# Problems in Binder Design: A Minibinder Against MazF

The target is the mRNA interferase MazF from Pseudomonadaceae.

Target sequence: MMRITEAVRKQLKPGDLIRIALDPTVGSETQKTRPCIVLTEQALNAVSRTIIVVPLSTGSGPIMRLFPVLDPTQNDCGMHGSAVVTQMRALDPVARQGQWLGRVTDPAFLDAVRLNLAATLGITLDLLDPR

Starting binder sequence: SEKEAYEKLRERRLKMYAEAISSARKRGDEKAARSGEKQFRRLAKYAPGDPKVKRLTKKVFGQ

Backbone model:
Amino acid sequence: MMRITEAVRKQLKPGDLIRIALDPTVGSETQKTRPCIVLTEQALNAVSRTIIVVPLSTGSGPIMRLFPVLDPTQNDCGMHGSAVVTQMRALDPVARQGQWLGRVTDPAFLDAVRLNLAATLGITLDLLDPR
Amino acid sequence: SEKEAYEKLRERRLKMYAEAISSARKRGDEKAARSGEKQFRRLAKYAPGDPKVKRLTKKVFGQ
Repeated sequence: MMRITEAVRKQLKPGDLIRIALDPTVGSETQKTRPCIVLTEQALNAVSRTIIVVPLSTGSGPIMRLFPVLDPTQNDCGMHGSAVVTQMRALDPVARQGQWLGRVTDPAFLDAVRLNLAATLGITLDLLDPR
Repeated sequence: SEKEAYEKLRERRLKMYAEAISSARKRGDEKAARSGEKQFRRLAKYAPGDPKVKRLTKKVFGQ
């Protein structure tokens, strides 16, 4: 594991897995320190102090069934869980003393997260992929 | 109702997965197709009797 310094933040890219404190939070917001998937592109992370992430969770129930599931064979650091796109966060990983864990190694899983997020936001494939 | 909401949310995601699977197959990306199929099956199994889910499942795997 590697502490996320400013130099490390500038190199973060989609599919990186980090562990980061999500607190403070309120209500039903995902809490605690958790593995998260970085979504923001490297060029943006190099110039912005905040990154956008999606937390992994092992919770259950009908809402959780909607999210894509990362399995340990799809990354290089043994992470697993549901990518809870409805709990996406913009966070400062340096200020939150985040730790870099590794990467999603299956790019099709990362695409499944993006598609689930697009569905959540009402973005259709027509808007993303000109036919 | 909550049931109707979950049906709609599930169908939308299954449609997105089906389109991504079709696109991956057309470009010959079998790894991407199998990854999409895995996510499709995992979600579809929660509504095995839903006619819209059955139709999408047949479209993806029936031919």

Every structure here, and the effect of every sequence change, is inferred from a structure prediction model's view of the interface; nothing is measured.

## 1. L9T

Problem. The working design is, for now, the starting binder. Its L9, on helix 1, packs on the target's L66. The mutation L9T puts a smaller, more polar side chain there. How would you describe the impact of L9T on binding?

Solution. Negligible, most likely; the prediction barely moves, and the working design stays as it was. T9 still packs on L66. Nearby, the binder's Y6 gains a hydrogen bond to the backbone of P62 and R10 now packs on L66, while R13 loses A119. The retained L66 contact probably explains why so little changes.

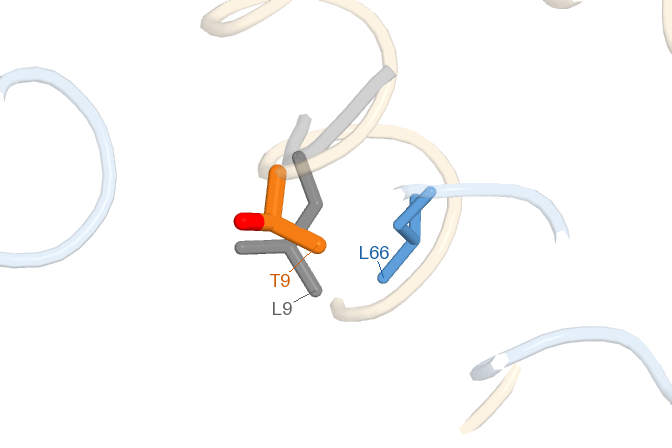
The L9T mutation, with the old side chain in gray, the new one in orange and the target's L66 in blue. Dashes in these pictures mark polar contacts in a single prediction; only those that persist from model to model count as bonds in the text.

## 2. L43I

Problem. L43 sits on helix 2 of the binder and also packs on the target's L66. The mutation L43I keeps the size and greasiness but moves the branch point of the side chain. Does L43I disrupt the binder's association with the target?

Solution. No, association is predicted to be promoted, by a plain margin. L43I is carried forward into the working design. I43 packs on L66 just as L43 did, so its own contacts do not explain the gain. Elsewhere, the side chain of Y6 gains a hydrogen bond to the backbone of I63, and that of Y17 gains one to the backbone of A112. These may contribute.

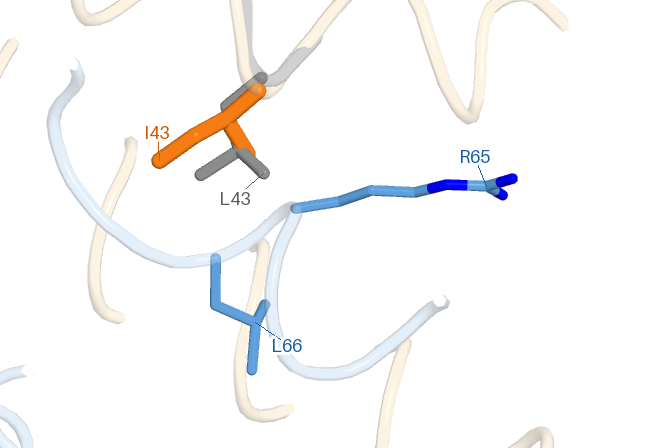
The L43I mutation beside the target's R65 and L66.

## 3. S35I

Problem. S35, on helix 2 of the binder, hydrogen-bonds to the target's D106. The mutation S35I trades that small polar group for a larger greasy one. Explain what S35I does to the binding of the binder.

Solution. It is predicted to leave binding essentially unchanged, and the working design stays as it was. I35 packs on D106 and A108 instead of hydrogen-bonding. Y6 loses its bond to the backbone of I63, and R13 its packing on A119. The likely reading is a trade: new greasy contact in return for lost polar contact.

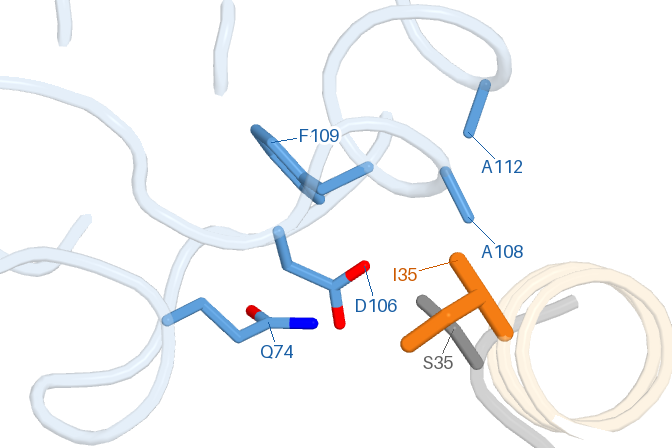
The S35I mutation, drawn with the target's Q74, D106, A108, F109 and A112.

## 4. L9Y

Problem. Return to L9 on helix 1, still packed on the target's L66. The mutation L9Y brings in a much bulkier aromatic side chain. Describe the predicted binding consequence of the L9Y mutant.

Solution. Decline, and a large one. The working design keeps L9. The model cannot place Y9 with confidence, so there are no new contacts to read. Since the smaller threonine is tolerated here, excess size is the likelier problem, though this remains an inference.

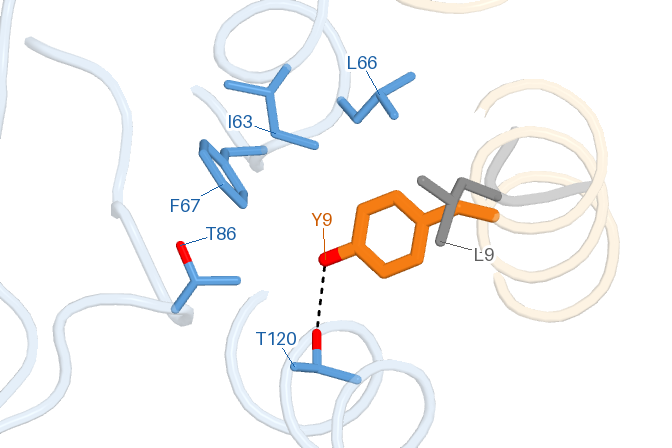
The L9Y mutation, with the target's I63, L66, F67, T86 and T120.

## 5. M16F

Problem. M16, on helix 1, packs on L115 and L125 of the target in the working design. The mutation M16F replaces a flexible greasy chain with an aromatic ring. I would be grateful to learn whether the M16F mutant is expected to keep, gain or lose binding to the target.

Solution. It is likely to gain binding, plainly so, and M16F joins L43I in the working design. F16 packs on L115, A118, A119, I123, T124, L125 and L128, a much wider patch. Y17 gives up its hydrogen bond to the backbone of A112 and its packing on L115. The probable reason for the gain is the ring's broader contact with a mostly greasy surface.

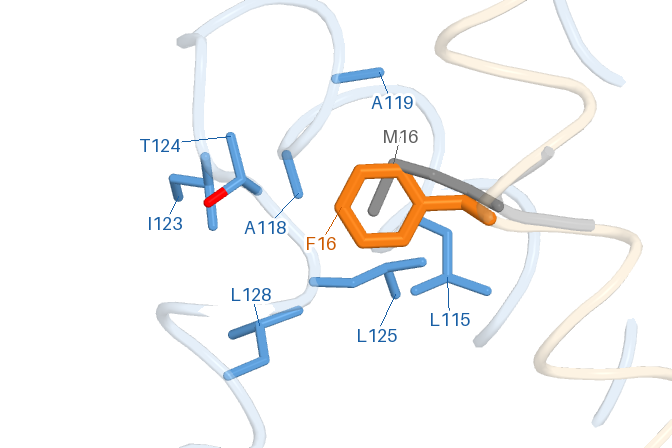
The M16F mutation against the target's L115, A118, A119, I123, T124, L125 and L128.

## 6. Q39E

Problem. Q39, on helix 2 of the binder, packs on the target's P68, and its side chain hydrogen-bonds to the backbone of V69. The mutation Q39E keeps the length but adds a negative charge. How would you describe the impact of Q39E on binding?

Solution. Strongly negative, most likely, so the working design keeps Q39. E39 leaves P68 and V69 and packs on A112 instead. The disturbance spreads: R13 loses its packing on L66 and N116, and Y6 its bond to the backbone of I63, although Y6, Y17 and S35 each pick up a packing contact. The new charge probably suits this spot less well than the neutral amide.

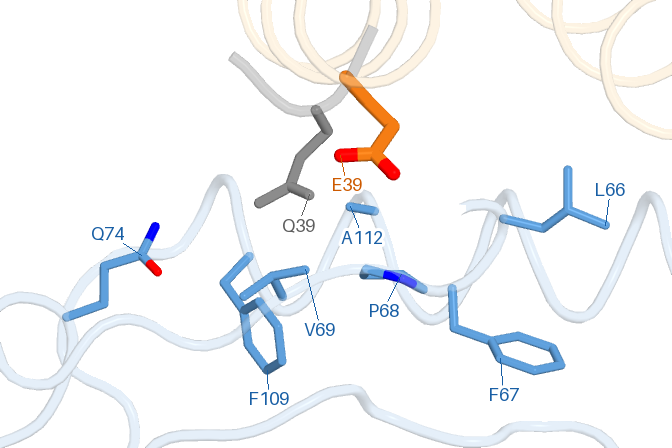
The Q39E mutation, with the target's L66, F67, P68, V69, Q74, F109 and A112.

## 7. Q39T/Y46W

Problem. Two positions on helix 2 change together. Q39 touches P68 and the backbone of V69, as before; Y46 packs on the target's R65. The mutations are Q39T, which is shorter, and Y46W, which is bulkier. Does Q39T/Y46W disrupt the binder's association with the target?

Solution. Yes, association is predicted to be badly disrupted, and neither mutation is kept. Neither new side chain is placed with confidence, so the contacts offer no explanation. Threonine may be too short to replace glutamine's contacts, but the pair does not show which mutation does the damage.

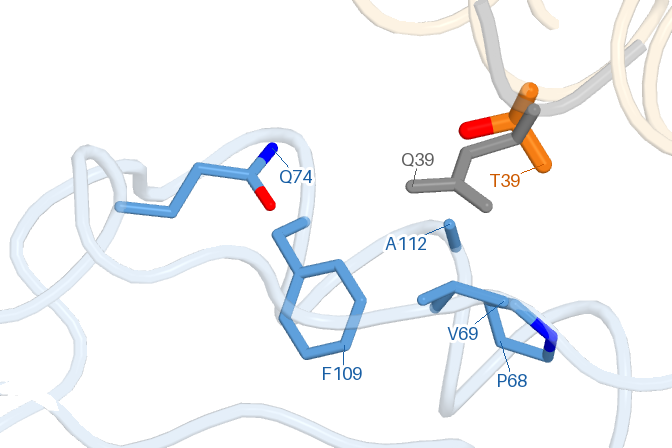
The Q39T mutation, with the target's P68, V69, Q74, F109 and A112.

## 8. F16Y

Problem. F16, on helix 1, now packs on seven target residues: L115, A118, A119, I123, T124, L125 and L128. The mutation F16Y keeps the ring and adds a hydroxyl. Explain what F16Y does to the binding of the binder.

Solution. It is predicted to impair binding, plainly though not drastically, and F16 stays. Y16 keeps its packing on A118, A119 and L125 and gains a hydrogen bond to the backbone of I123, but its packing on the other four residues goes. The likely cost is a polar group set against a largely greasy surface, which one new hydrogen bond does not repay.

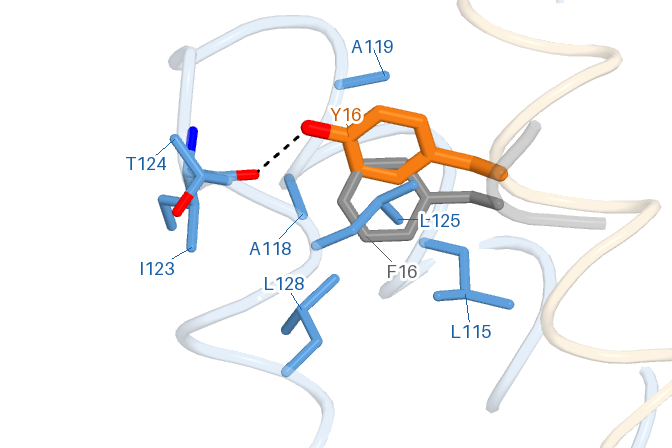
The F16Y mutation with the target's L115, A118, A119, I123, T124, L125 and L128.

## 9. Y6E/F16R/Q39E

Problem. Three contact residues change at once. On helix 1, Y6 packs on P62, I63 and L66 and hydrogen-bonds to the backbone of I63, while F16 covers its seven-residue patch. On helix 2, Q39 holds P68 and the backbone of V69. The mutations Y6E, F16R and Q39E make all three charged. Describe the predicted binding consequence of the mutant.

Solution. Decline, again a large one; the working design is unchanged. None of the three new side chains has a reliable position. Q39E alone already costs this same design heavily, so it could account for much of the loss. Charge at 6 and 16 probably suits the greasy contacts there poorly, but its separate cost is not shown.

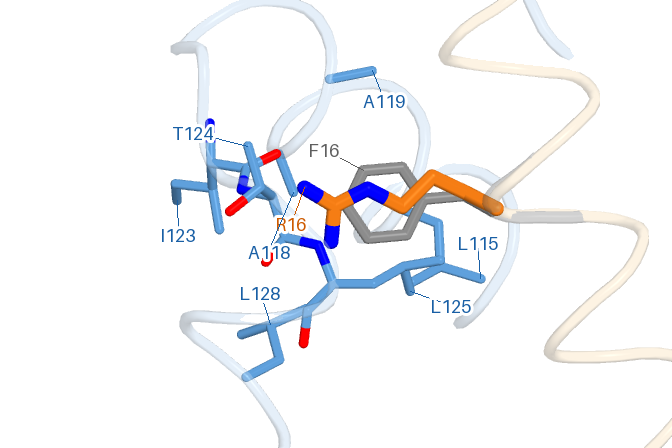
The F16R mutation laid onto the earlier design's pose, with the target's L115, A118, A119, I123, T124, L125 and L128.

## 10. R13Y/S35I

Problem. R13, on helix 1, packs on L66, N116 and A119 and hydrogen-bonds to N116 and T120 of the target. S35, on helix 2, hydrogen-bonds to D106. The mutations are R13Y and S35I. I would be grateful to learn whether the mutant is expected to keep, gain or lose binding to the target.

Solution. It is likely to gain binding, by a plain margin, and both mutations enter the working design. Y13 packs on L66, A119 and T120 and keeps the hydrogen bond to T120; I35 packs on A108, D111 and A112. S35I alone made little difference in an earlier design, which hints that R13Y, or the pairing, matters more. Since the background has also changed, that is only a hint.

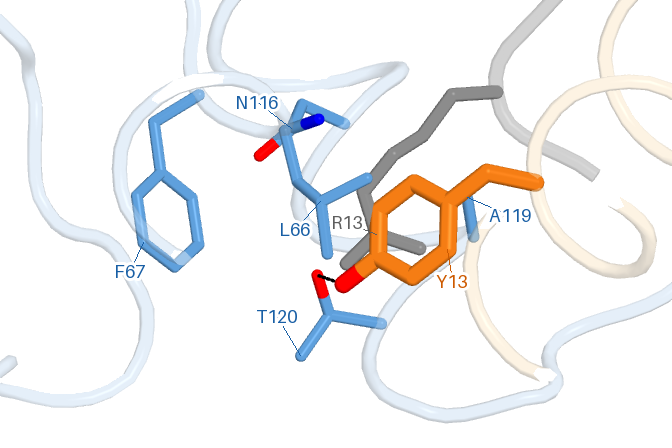
The R13Y mutation, with the target's L66, F67, N116, A119 and T120.

## 11. Y6F/S22L/K31R

Problem. Y6, on helix 1, packs on P62 and L66 and hydrogen-bonds to the backbone of P62. S22, on helix 1, and K31, on helix 2, have no steady contact with the target. The mutations are Y6F, S22L and K31R. How would you describe the impact of Y6F/S22L/K31R on binding?

Solution. Positive, most likely, and plainly so; all three are carried forward. F6 gives up the hydrogen bond but packs on P62, I63 and L66. R31 forms a salt bridge with the target's D111, a sensible pairing of opposite charges. L22 still touches nothing steadily. The three are never separated, so none can claim the gain.

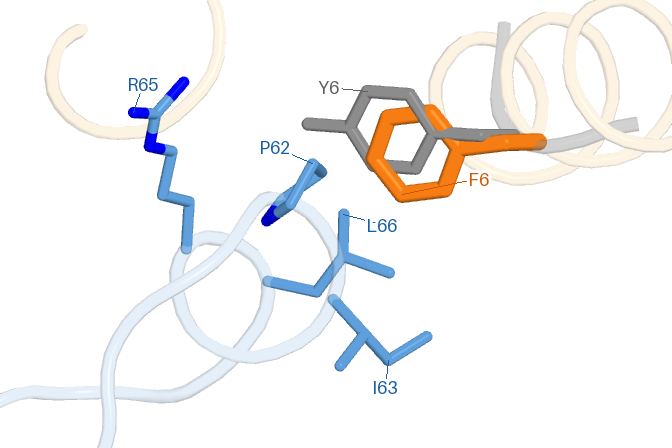
The Y6F mutation beside the target's P62, I63, R65 and L66.

## 12. I35A

Problem. I35, on helix 2 of the working design, packs on A108, D111 and A112 of the target. The mutation I35A trims it to a single methyl group. Does I35A disrupt the binder's association with the target?

Solution. Yes, association is predicted to be strongly disrupted, and I35 stays. A35 keeps only A108, while R31 adds packing on P107. The smaller side chain probably leaves too little greasy contact. Small S35 served an earlier design about as well as isoleucine, so the need for bulk here seems to depend on the surrounding sequence.

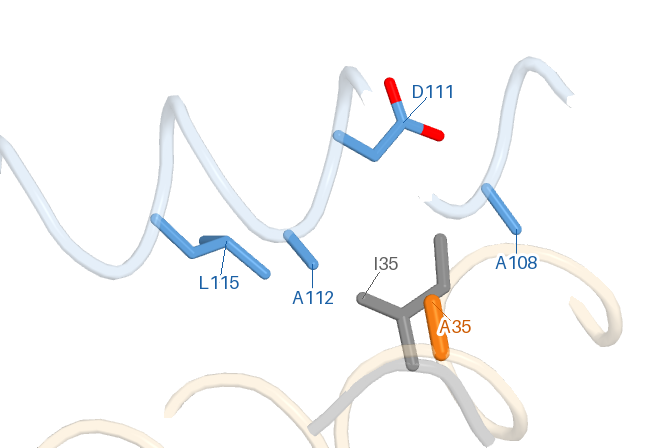
The I35A mutation, with the target's A108, D111, A112 and L115.

## 13. Y13V/I35K/G36N

Problem. Y13, on helix 1, packs on L66, A119 and T120 and hydrogen-bonds to T120. On helix 2, I35 packs on A108, D111 and A112, and G36 only grazes L115. The mutations are Y13V, I35K and G36N. Explain what they do together to the binding of the binder.

Solution. They are predicted to impair it severely, and none is kept. No confident placement emerges for any of the three. Losing I35 is a likely contributor, since I35A alone is costly in this same design; the shares of Y13V and G36N remain unknown.

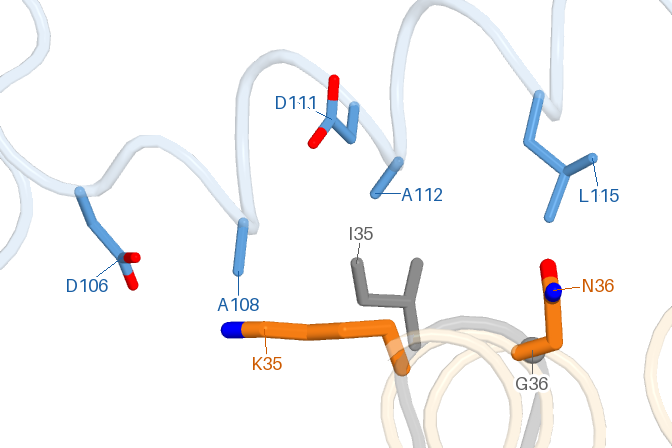
The I35K and G36N mutations laid onto the earlier design's pose, with the target's D106, A108, D111, A112 and L115.

## 14. R10I/R12M/Q39E

Problem. On helix 1, R10 makes only slight contact with L66, and the side chain of R12 hydrogen-bonds to the backbone of A119. On helix 2, Q39 now packs on A112 rather than on P68. The mutations are R10I, R12M and Q39E. Describe the predicted binding consequence of the mutant.

Solution. None, or close to it; the working design stays as it was. I10 still only grazes L66, M12 has no steady contact, and E39 packs on P68 and A112. F6 gains R65, while F16 loses L125 and R42 loses F67. Q39E was costly alone in an earlier design. Here Q39 no longer bonds to V69, so it may have less to lose, though the other two mutations could also be compensating.

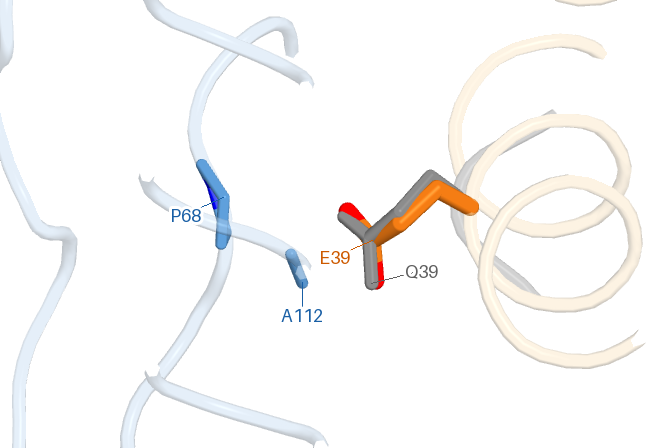
The Q39E mutation, with the target's P68 and A112.

## 15. A20V

Problem. A20, on helix 1, packs on the target's L125. The mutation A20V adds a little greasy bulk. I would be grateful to learn whether the A20V mutant is expected to keep, gain or lose binding to the target.

Solution. It is likely to keep it, with no real change, and A20 remains. V20 packs on L115 as well as L125, but F16 loses L125 and Y17 loses L115. The probable reading is that contact is redistributed among neighbors rather than added.

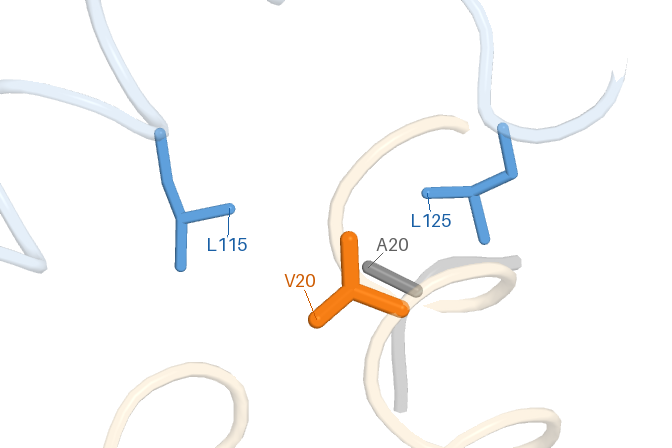
The A20V mutation beside the target's L115 and L125.

## 16. Y46F

Problem. Y46, on helix 2, packs on the target's R65. The mutation Y46F removes only the hydroxyl. How would you describe the impact of Y46F on binding?

Solution. Negligible, most likely, so Y46 stays. F46 packs on R65 as before, although F16 loses its contact with L125. The ring, rather than the hydroxyl, is probably what matters here.

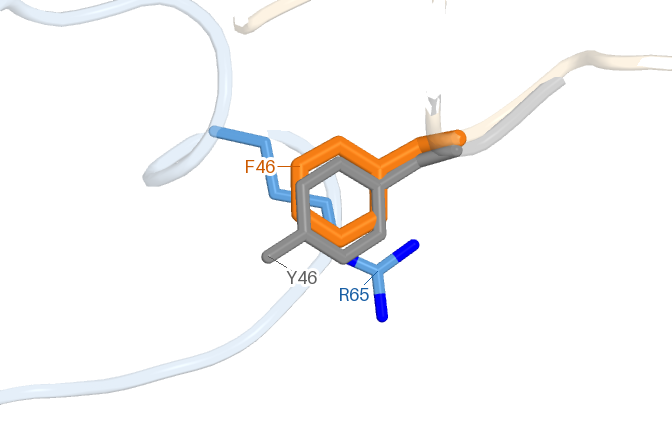
The Y46F mutation with the target's R65.

## The final design

The best design overall is the one reached with Y6F/S22L/K31R, which also carries L43I, M16F, R13Y and S35I. It is predicted to be far better than the starting binder, with a confidently modelled interface.

Final binder sequence: SEKEAFEKLRERYLKFYAEAILSARKRGDERAARIGEKQFRRIAKYAPGDPKVKRLTKKVFGQ

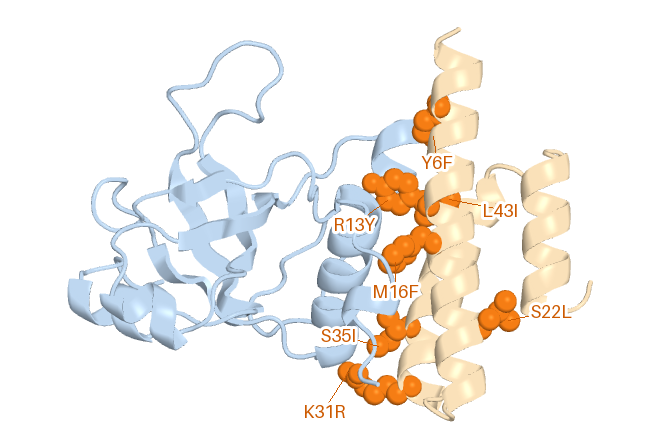
The whole final complex, with the target in pale blue, the binder in pale orange and the side chains that differ from the start as orange spheres.

## What this target wants from a binder

The predictions favor a greasy two-helix face. The target's L66 is its hub, met by positions 6, 9, 13 and 43 of the binder. Position 43 prefers isoleucine to leucine. Position 9 accepts leucine or threonine but not bulky tyrosine. Position 6 works with an aromatic ring, tyrosine or phenylalanine, and tyrosine at 13 belongs to the best design, though neither Y6F nor R13Y is tested alone.

Position 16 faces the patch around L115, A119 and L125 and gives the clearest lesson: phenylalanine beats both methionine and tyrosine. Position 20, close by, takes alanine or valine. Position 35 wants isoleucine in the final setting, where alanine is costly. Arginine at 31 can pair with D111, but its own value is unproven.

Position 39 is safest as glutamine, since glutamate is harmful in one setting and tolerated in another. Position 46 needs only a ring against R65, with tyrosine and phenylalanine equivalent. What the predictions advise against is excess bulk at 9, lost bulk at 35, a polar group at 16 and, more tentatively, charge at 6 or 16.